Client: My target is the protein component of ribonuclease P from Candidatus Berkelbacteria. The site combines exposed hydrophobic side chains with a patch rich in lysine and arginine.

Target sequence: MLKKSQSLKGKRNFSCVLKSSRPAYFQVLKIWSCPSPSLKTQLKTQFGIMVSKKVSGKAVVRNRLKRQLKAVLHQALKKEGRNLNAKKVVLSFYQTPDLEKSFEIINKDIEQWLKKLS

Starting minibinder: SEEFERNVRRLRRALERRGFTLVGVLVNPEEGPMAVEILVPEETEEAEDRANEVGDEVVDRYLPGYDFMVTFPD

Structure prediction before any mutation:
């Protein structure tokens, strides 16, 4: 069988996060996270982002949503000044946000998610 | 199934021709296998946009109905 490690970049296996946790659902996002294995090694959290084609058939729109989500994540983590107690996080859009309000909606989902972590 | 594995191999080759790597199939306990992970060698907007275009084309061709996730090296 093929080795999943594929050796490439060590342990970037996000499938493990999906297998080991249940998602939390918000307005447009669902989010999986796996707890950090050790508090003493609070390393940078790794994120994986998916945008379902059911959200939009247009790649331009899906890419815009991905960029907005990345921006919201960076802002929220920088503002909090803390490590998440999670090593890997997968975020997926499962609903289509109103594109005129998409940044606001994404921000609300992320704020609610971070509140659940605290 | 053998047909699924054949299509995964075809997907891998198609991605590699474009400079990307198929990391593997993402499996979700509630939904089962539903997506693939595609590694992009540089985290730039241009590379990410191209990877999403390629992923839309080749994932739809070989694993219709699957989503994909683009990831980057550490």
């Amino acid at each position: 069988m093929l080795k999943k490690s594929q050796s490439l970049k060590g342990k970037r296996n996000f499938s493990c996060v999906l297998k080991s946790s249940r998602p939390a659902y918000f307005q447009v996002l669902k989010i999986w996270s796996c707890p950090s294995p050790s508090l003493k090694t609070q390393l940078k959290t790794q994120f994986g982002i998916m945008v379902s084609k059911k959200v939009s058939g247009k790649a331009v729109v899906r890419n815009r949503l991905k960029r907005q989500l990345k921006a919201v994540l960076h802002q929220a983590l920088k503002k909090e000044g803390r490590n998440l107690n999670a090593k890997k996080v997968v975020l997926s859009f499962y609903q289509t946000p109103d594109l005129e309000k998409s940044f606001e909606i994404i921000n609300k989902d992320i704020e609610q998610w971070l509140k659940k972590l605290s | 199934s053998e047909e699924f594995e054949r299509n995964v191999r075809r997907l891998r080759r198609a991605l590699e021709r474009r400079g990307f790597t198929l990391v593997g199939v993402l499996v979700n306990p509630e939904e089962g296998p539903m997506a693939v992970e595609i590694l992009v060698p540089e985290e730039t907007e241009e590379a990410e946009d191209r990877a999403n275009e390629v992923g839309d084309e080749v994932v739809d061709r070989y694993l219709p109905g699957y989503d994909f996730m683009v990831t980057f090296p550490d």

Consultant: Every structure and outcome here reflects a computed prediction of the interface rather than a laboratory measurement. Initially, the binder's strand residues Leu26 and Met69 cover the hydrophobic surface, while its acidic second helix faces the basic patch. We compare each variant with the template, meaning the best design so far.

Client: Does the E43N+D60N variant gain or lose affinity?

Consultant: Neither; predicted affinity is about unchanged. On the second helix, Asn60 trades a salt bridge to target Lys53 for a hydrogen bond, which may compensate. Loop residue Asn43 only grazes target Lys70, and the pose shifts.

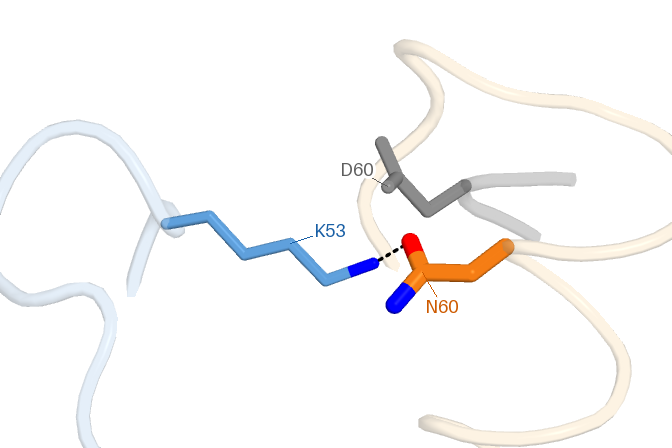
D60N beside target Lys53, with the old side chain gray, the new one orange and the target blue. Only one of the repeated predictions is pictured each time, with dashes for its possible hydrogen bonds; the text goes by what most predictions agree on, which may be fewer bonds.

Client: Does E37P+D60N sacrifice binding strength?

Consultant: Yes, predicted strength drops, and the binder has no reliable placement. Glu37 only brushes target Arg12 and Phe14, but proline lacks a backbone NH and may disrupt the binder's second strand. It is the likelier culprit, since the previous variant tolerates D60N.

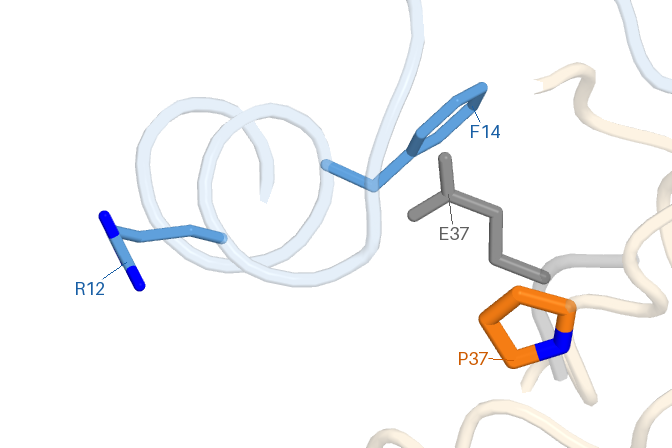
E37P beside target Arg12 and Phe14.

Client: What would you anticipate from E31D+L39A+V40A?

Consultant: Essentially no change in predicted binding. On the second strand, the shorter Asp31 keeps the salt bridge to target Lys30. Ala39 gives up contact with target Leu8, apparently dispensable, and binder position 40 has no steady partner either way.

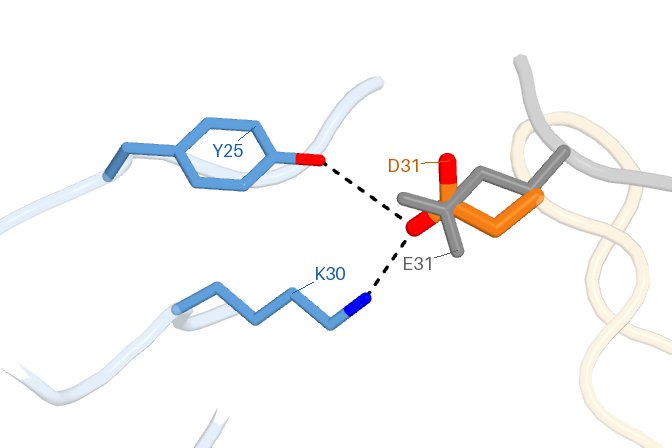
E31D beside target Tyr25 and Lys30.

Client: Would you expect L26V+L39N to destabilise the complex?

Consultant: No, modelled stability stays about level. The smaller Val26, on the first strand, retains target Leu18 but releases Phe14 and Ser15. Binder Asn39 loses target Leu8.

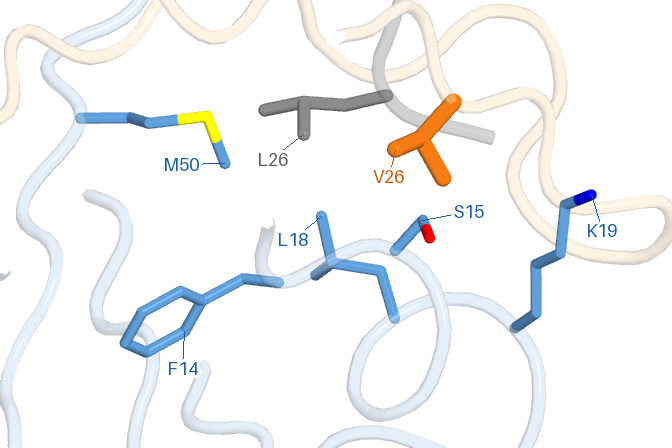
L26V beside target Phe14, Ser15 and Leu18.

Client: Quick check on D56W+D67N+M69Q: gain, loss, or wash?

Consultant: A large predicted loss, with no dependable pose. In the template, Asp56 pairs with target Arg62, Asp67 rests against target Ser52, and Met69 covers target Phe14, Gly48, Met50 and Val90. Polar glutamine may suit that greasy patch poorly, but no swap is isolated.

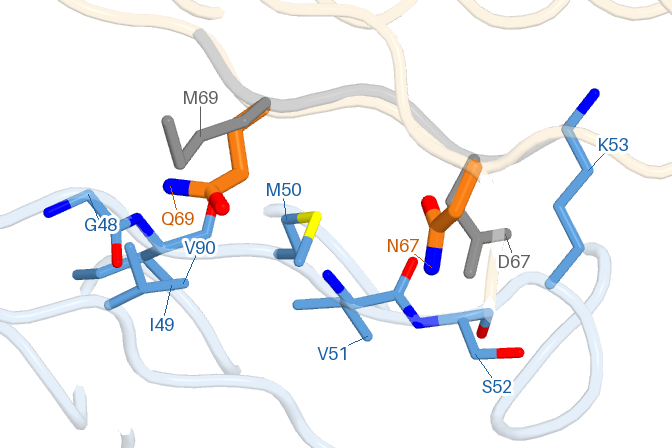
M69Q and D67N, overlaid on the earlier pose, near target Met50, Ser52 and Val90.

Client: Does E30P+E31N leave affinity intact?

Consultant: Yes, in the prediction. The binder surrenders salt bridges to target Arg22 and Lys30. In a shifted pose, Asn31 lies against target Ser21 and Arg22 and makes a backbone hydrogen bond with target Trp32, possibly offsetting that.

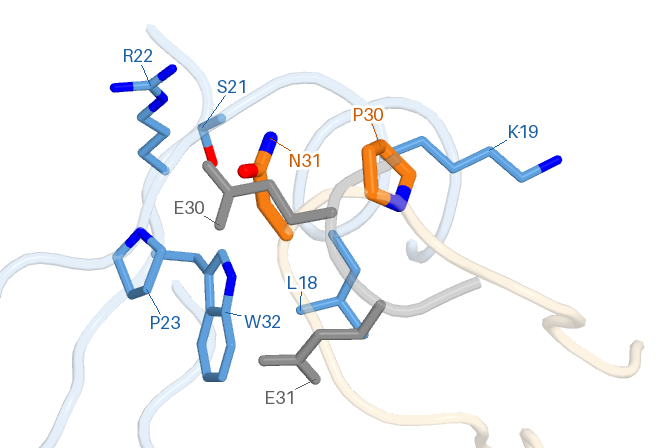
E31N and E30P near target Ser21, Arg22 and Trp32, with the old binder overlaid on the new pose.

Client: Tell me whether F68H+M69F gains or loses affinity.

Consultant: Neither, as modelled. On the third strand, Phe69 keeps hydrophobic contact with target Phe14 and Met50, though not Gly48 or Val90. Binder position 68 stays peripheral as the pose shifts.

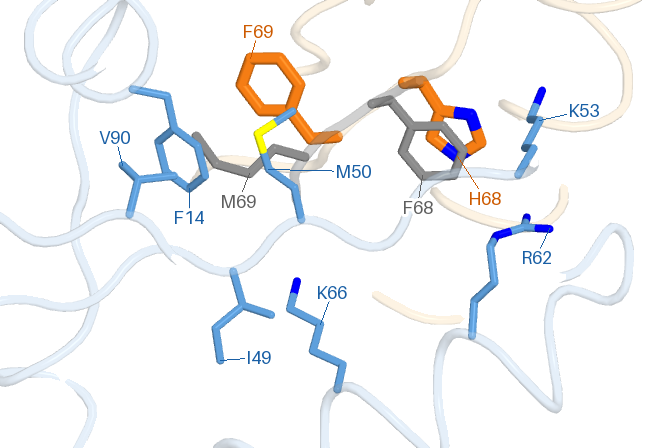
M69F and F68H near target Phe14, Met50 and Lys53.

Client: Does L26V+D56V+M69Y sacrifice binding strength?

Consultant: Yes, computed strength falls, and the pose becomes uncertain. L26V is tolerated in another variant, so suspicion falls on Val56, which cannot form a salt bridge with target Arg62, or Tyr69, which brings a hydroxyl to the hydrophobic patch.

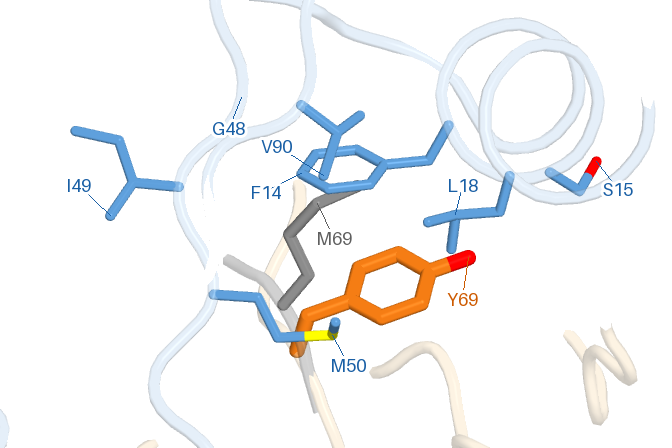
M69Y near target Phe14, Met50 and Val90.

Client: What outcome would you anticipate for M69F+T71I+P73E?

Consultant: A predicted decline, without a trustworthy pose. Since Phe69 is tolerated elsewhere, the other swaps may be responsible. However, binder Thr71 and Pro73 only skim target Phe14 and Lys9 respectively, so the contacts leave this unexplained.

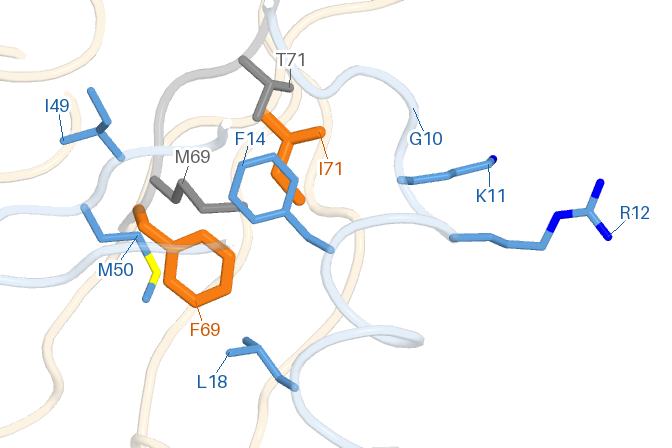
M69F and T71I near target Arg12, Phe14 and Met50.

Client: Would V23P+P29E+E30L destabilise the complex?

Consultant: Yes, that is the prediction, and no clear pose emerges. The swaps replace loop residues Pro29, which rests on target Lys19, and Glu30, which pairs with target Arg22. Binder Val23 has no steady target contact, but proline there might distort the first strand.

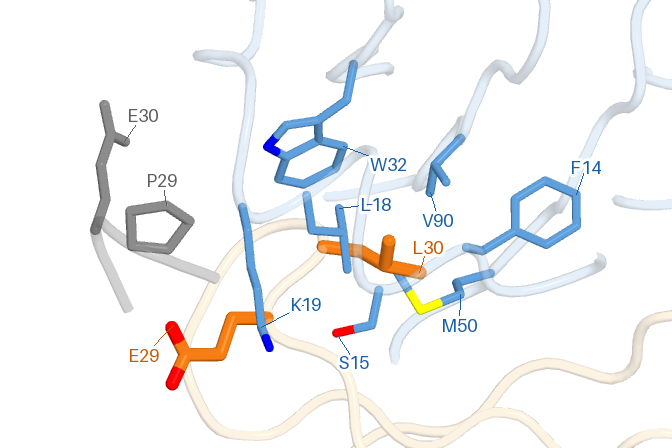
E30L and P29E, overlaid on the earlier pose, near target Leu18, Lys19 and Trp32.

Client: L26A+V27E+P29E: gain, loss, or wash?

Consultant: A predicted wash. Binder Ala26 retains only target Phe14, Glu27 grazes target Lys19, and Glu29 loses the proline's contact with that lysine. This stretch seems forgiving in the present template.

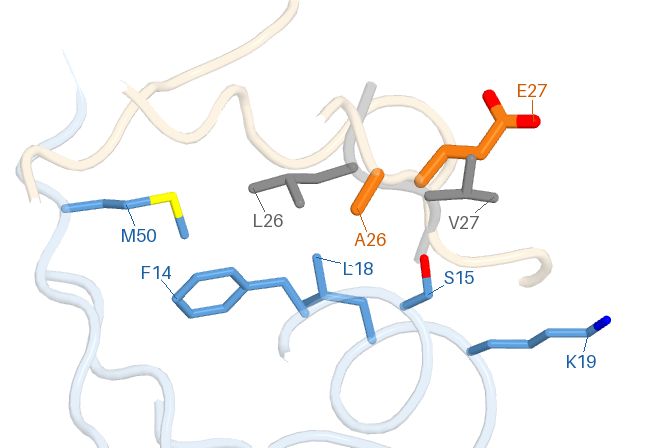
L26A and V27E near target Phe14, Leu18 and Lys19.

Client: Does P29I+P73T leave affinity intact?

Consultant: Yes, expected affinity holds. In the binder's loops, Ile29 contacts target Leu18 and Lys19, and Thr73 gains a backbone hydrogen bond with target Lys4. The shifted pose separates binder Asp56 from target Lys53, perhaps cancelling those gains.

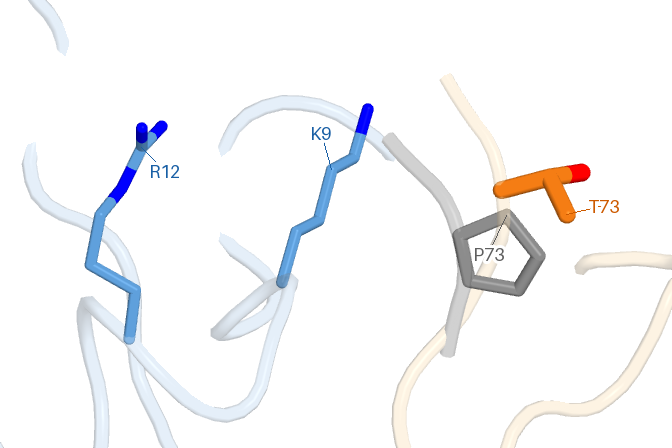
P73T near target Lys9 and Arg12.

Client: Does D56G+F72R gain or lose affinity?

Consultant: Neither, by the prediction. Gly56 forfeits the salt bridge to target Arg62, and Arg72 sits near the similarly charged target Lys70. New salt bridges from binder Glu48 and Asp49 to target Lys66 may compensate. Aspartate at 56 therefore looks dispensable.

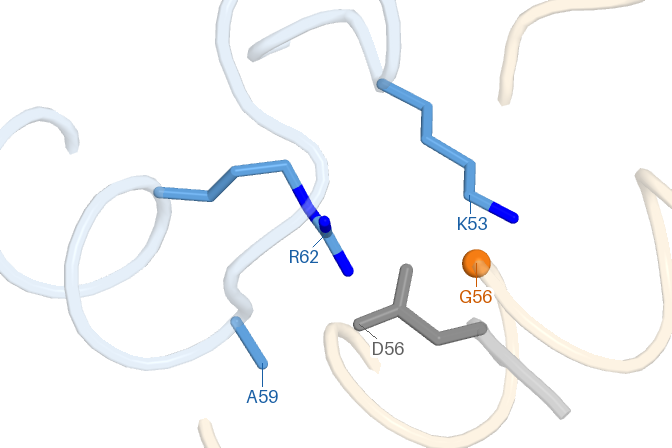
D56G near target Lys53, Ala59 and Arg62.

Client: Does N28M+P29E+N52V sacrifice binding strength?

Consultant: Yes, modelled binding weakens. On the second helix, Asn52 hydrogen-bonds to target Asn63 and Lys66, whereas valine merely leans on Asn63. That plausibly costs something, though binder Met28 also takes over target Lys19 from position 29, and Met69 loses target Val90.

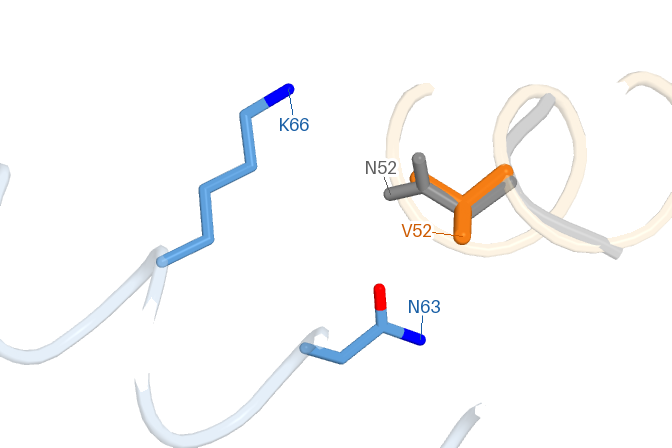
N52V beside target Asn63 and Lys66.

Client: What would you anticipate from V8F+D56Y?

Consultant: A predicted improvement, making this the template. Tyr56 gives up the salt bridge but lies against target Ala59 and Arg62 and hydrogen-bonds to the backbone of target Val51. A ring tipped with a hydroxyl can do both jobs, which may explain the gain. Phe8, on the first helix, only brushes target Leu2, but the pose shifts and its contribution cannot be excluded.

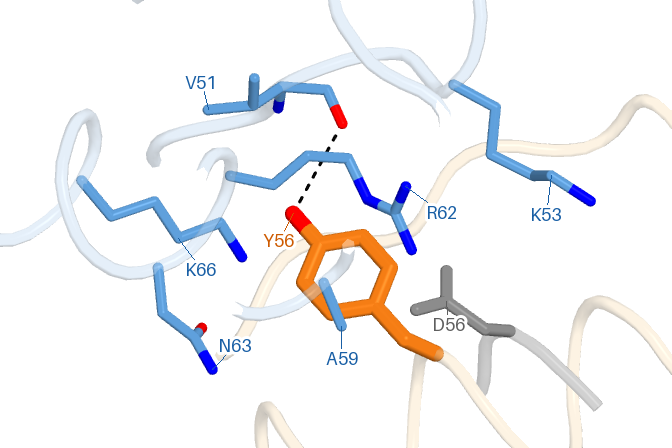
D56Y beside target Val51, Ala59 and Arg62.

Client: Would you expect Y56D+T71A to destabilise the complex?

Consultant: Yes, predicted stability falls sharply. Asp56 regains the salt bridge to target Arg62 but loses the bond to target Val51, while third-strand Ala71 loses the packing Thr71 now has on target Phe14. Both losses may matter, and Phe8 does not rescue them.

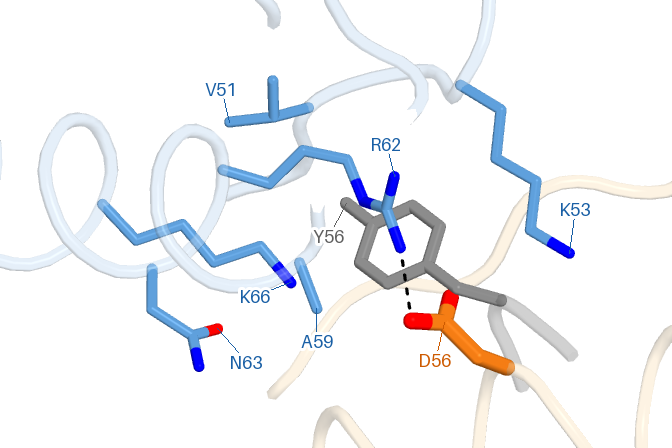
Y56D beside target Val51, Lys53 and Arg62.

Client: Quick check on M34E+Y56L: gain, loss, or wash?

Consultant: A predicted loss, in a different pose. Leu56 contacts target Ala59 and Val60 but has no hydroxyl to offer target Val51. On the second strand, charged Glu34 loses methionine's contact with target Met50. Either swap could be responsible.

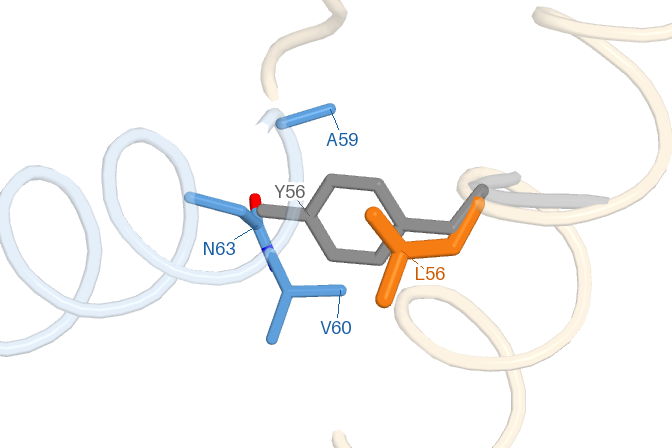
Y56L near target Ala59 and Val60, with the old binder overlaid on the new pose.

Client: Does V40A+F72H+D74Q leave affinity intact?

Consultant: Predicted affinity actually increases, and this becomes the template. In the binder's tail, His72 makes a backbone hydrogen bond with target Gln46. Gln74 exchanges a salt bridge to target Lys88 and a hydrogen bond to Gln46 for packing on Gln46 and a bond to target Lys44's backbone. Ala40 still has no steady partner.

As the pose shifts, binder Val25 covers target Phe14 and pairs backbone to backbone with target Asn13 and Ser15, while binder Leu26 and Pro29 shed contacts. That strand-like pairing may contribute, though no single swap can take credit.

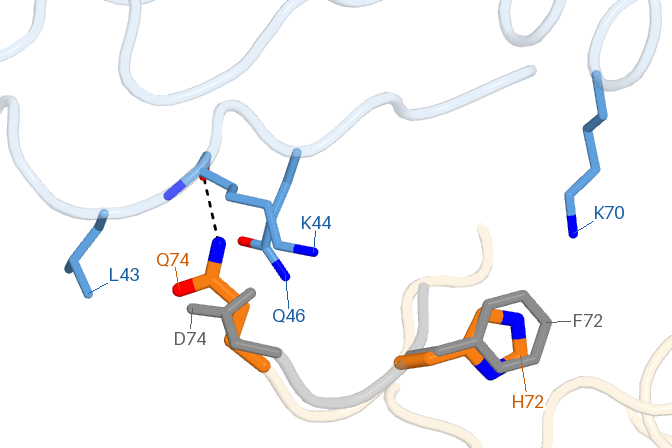
D74Q and F72H near target Lys44 and Gln46, with the old binder overlaid on the new pose.

Client: Tell me whether V25A+F68L+Q74E gains or loses affinity.

Consultant: It loses a great deal of predicted affinity. Ala25 loses target Phe14 and the backbone pairing, and binder Val27 loses its backbone bond to target Cys16. Valine favors strands more than alanine does, so it may hold this segment in register. Leu68 gains a backbone hydrogen bond with target Lys66, and Glu74 trades target Lys44 for a salt bridge to Lys88. With the pose shifting too, the blame remains uncertain.

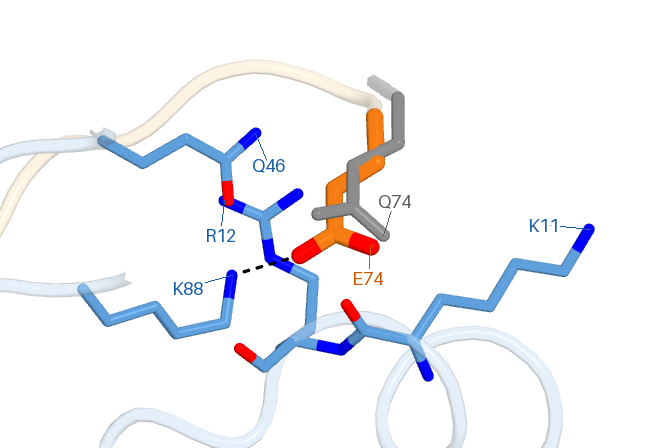
Q74E near target Lys11, Gln46 and Lys88, with the old binder overlaid on the new pose.

Client: Which design comes out best?

Consultant: The one carrying V8F+V40A+D56Y+F72H+D74Q. It is predicted to bind far better than the start, with a confidently modelled interface.

Final sequence: SEEFERNFRRLRRALERRGFTLVGVLVNPEEGPMAVEILAPEETEEAEDRANEVGYEVVDRYLPGYDFMVTHPQ

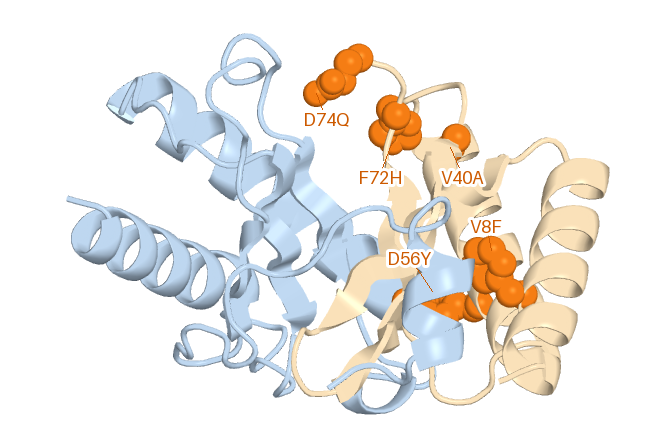
The final complex, with the target pale blue, the binder pale orange and side chains that differ from the start as orange spheres.

Client: What does this target want from a binder?

Consultant: The predictions favor hydrophobic packing combined with hydrogen bonds to the target's backbone. On the binder's first strand, that means strand-forming side chains such as Val25 and Val27, which cover target Phe14 while their backbones pair along target Asn13 to Leu18. On the third, they favor a nonpolar residue like Met69 against target Gly48 and Val90.

On the second helix, they favor Tyr56, reaching target Val51 and Arg62, and a polar Asn52 for target Lys66. Around them, binder Glu45, Glu48, Asp49 and Asp60 complement target Arg67, Lys70 and Lys53. In the tail, polar His72 and Gln74 engage target Gln46 and Lys44.

They argue against proline within strands, polar replacements at binder position 69, shrinking Val25, and giving up the hydrogen bonds of Asn52 or Tyr56, although each warning rests on combined swaps. Despite the target's positive charge, several salt bridges appear expendable, and variants that restore an acid at 56 or 74 at the expense of a bond to the target's backbone are predicted to bind much worse.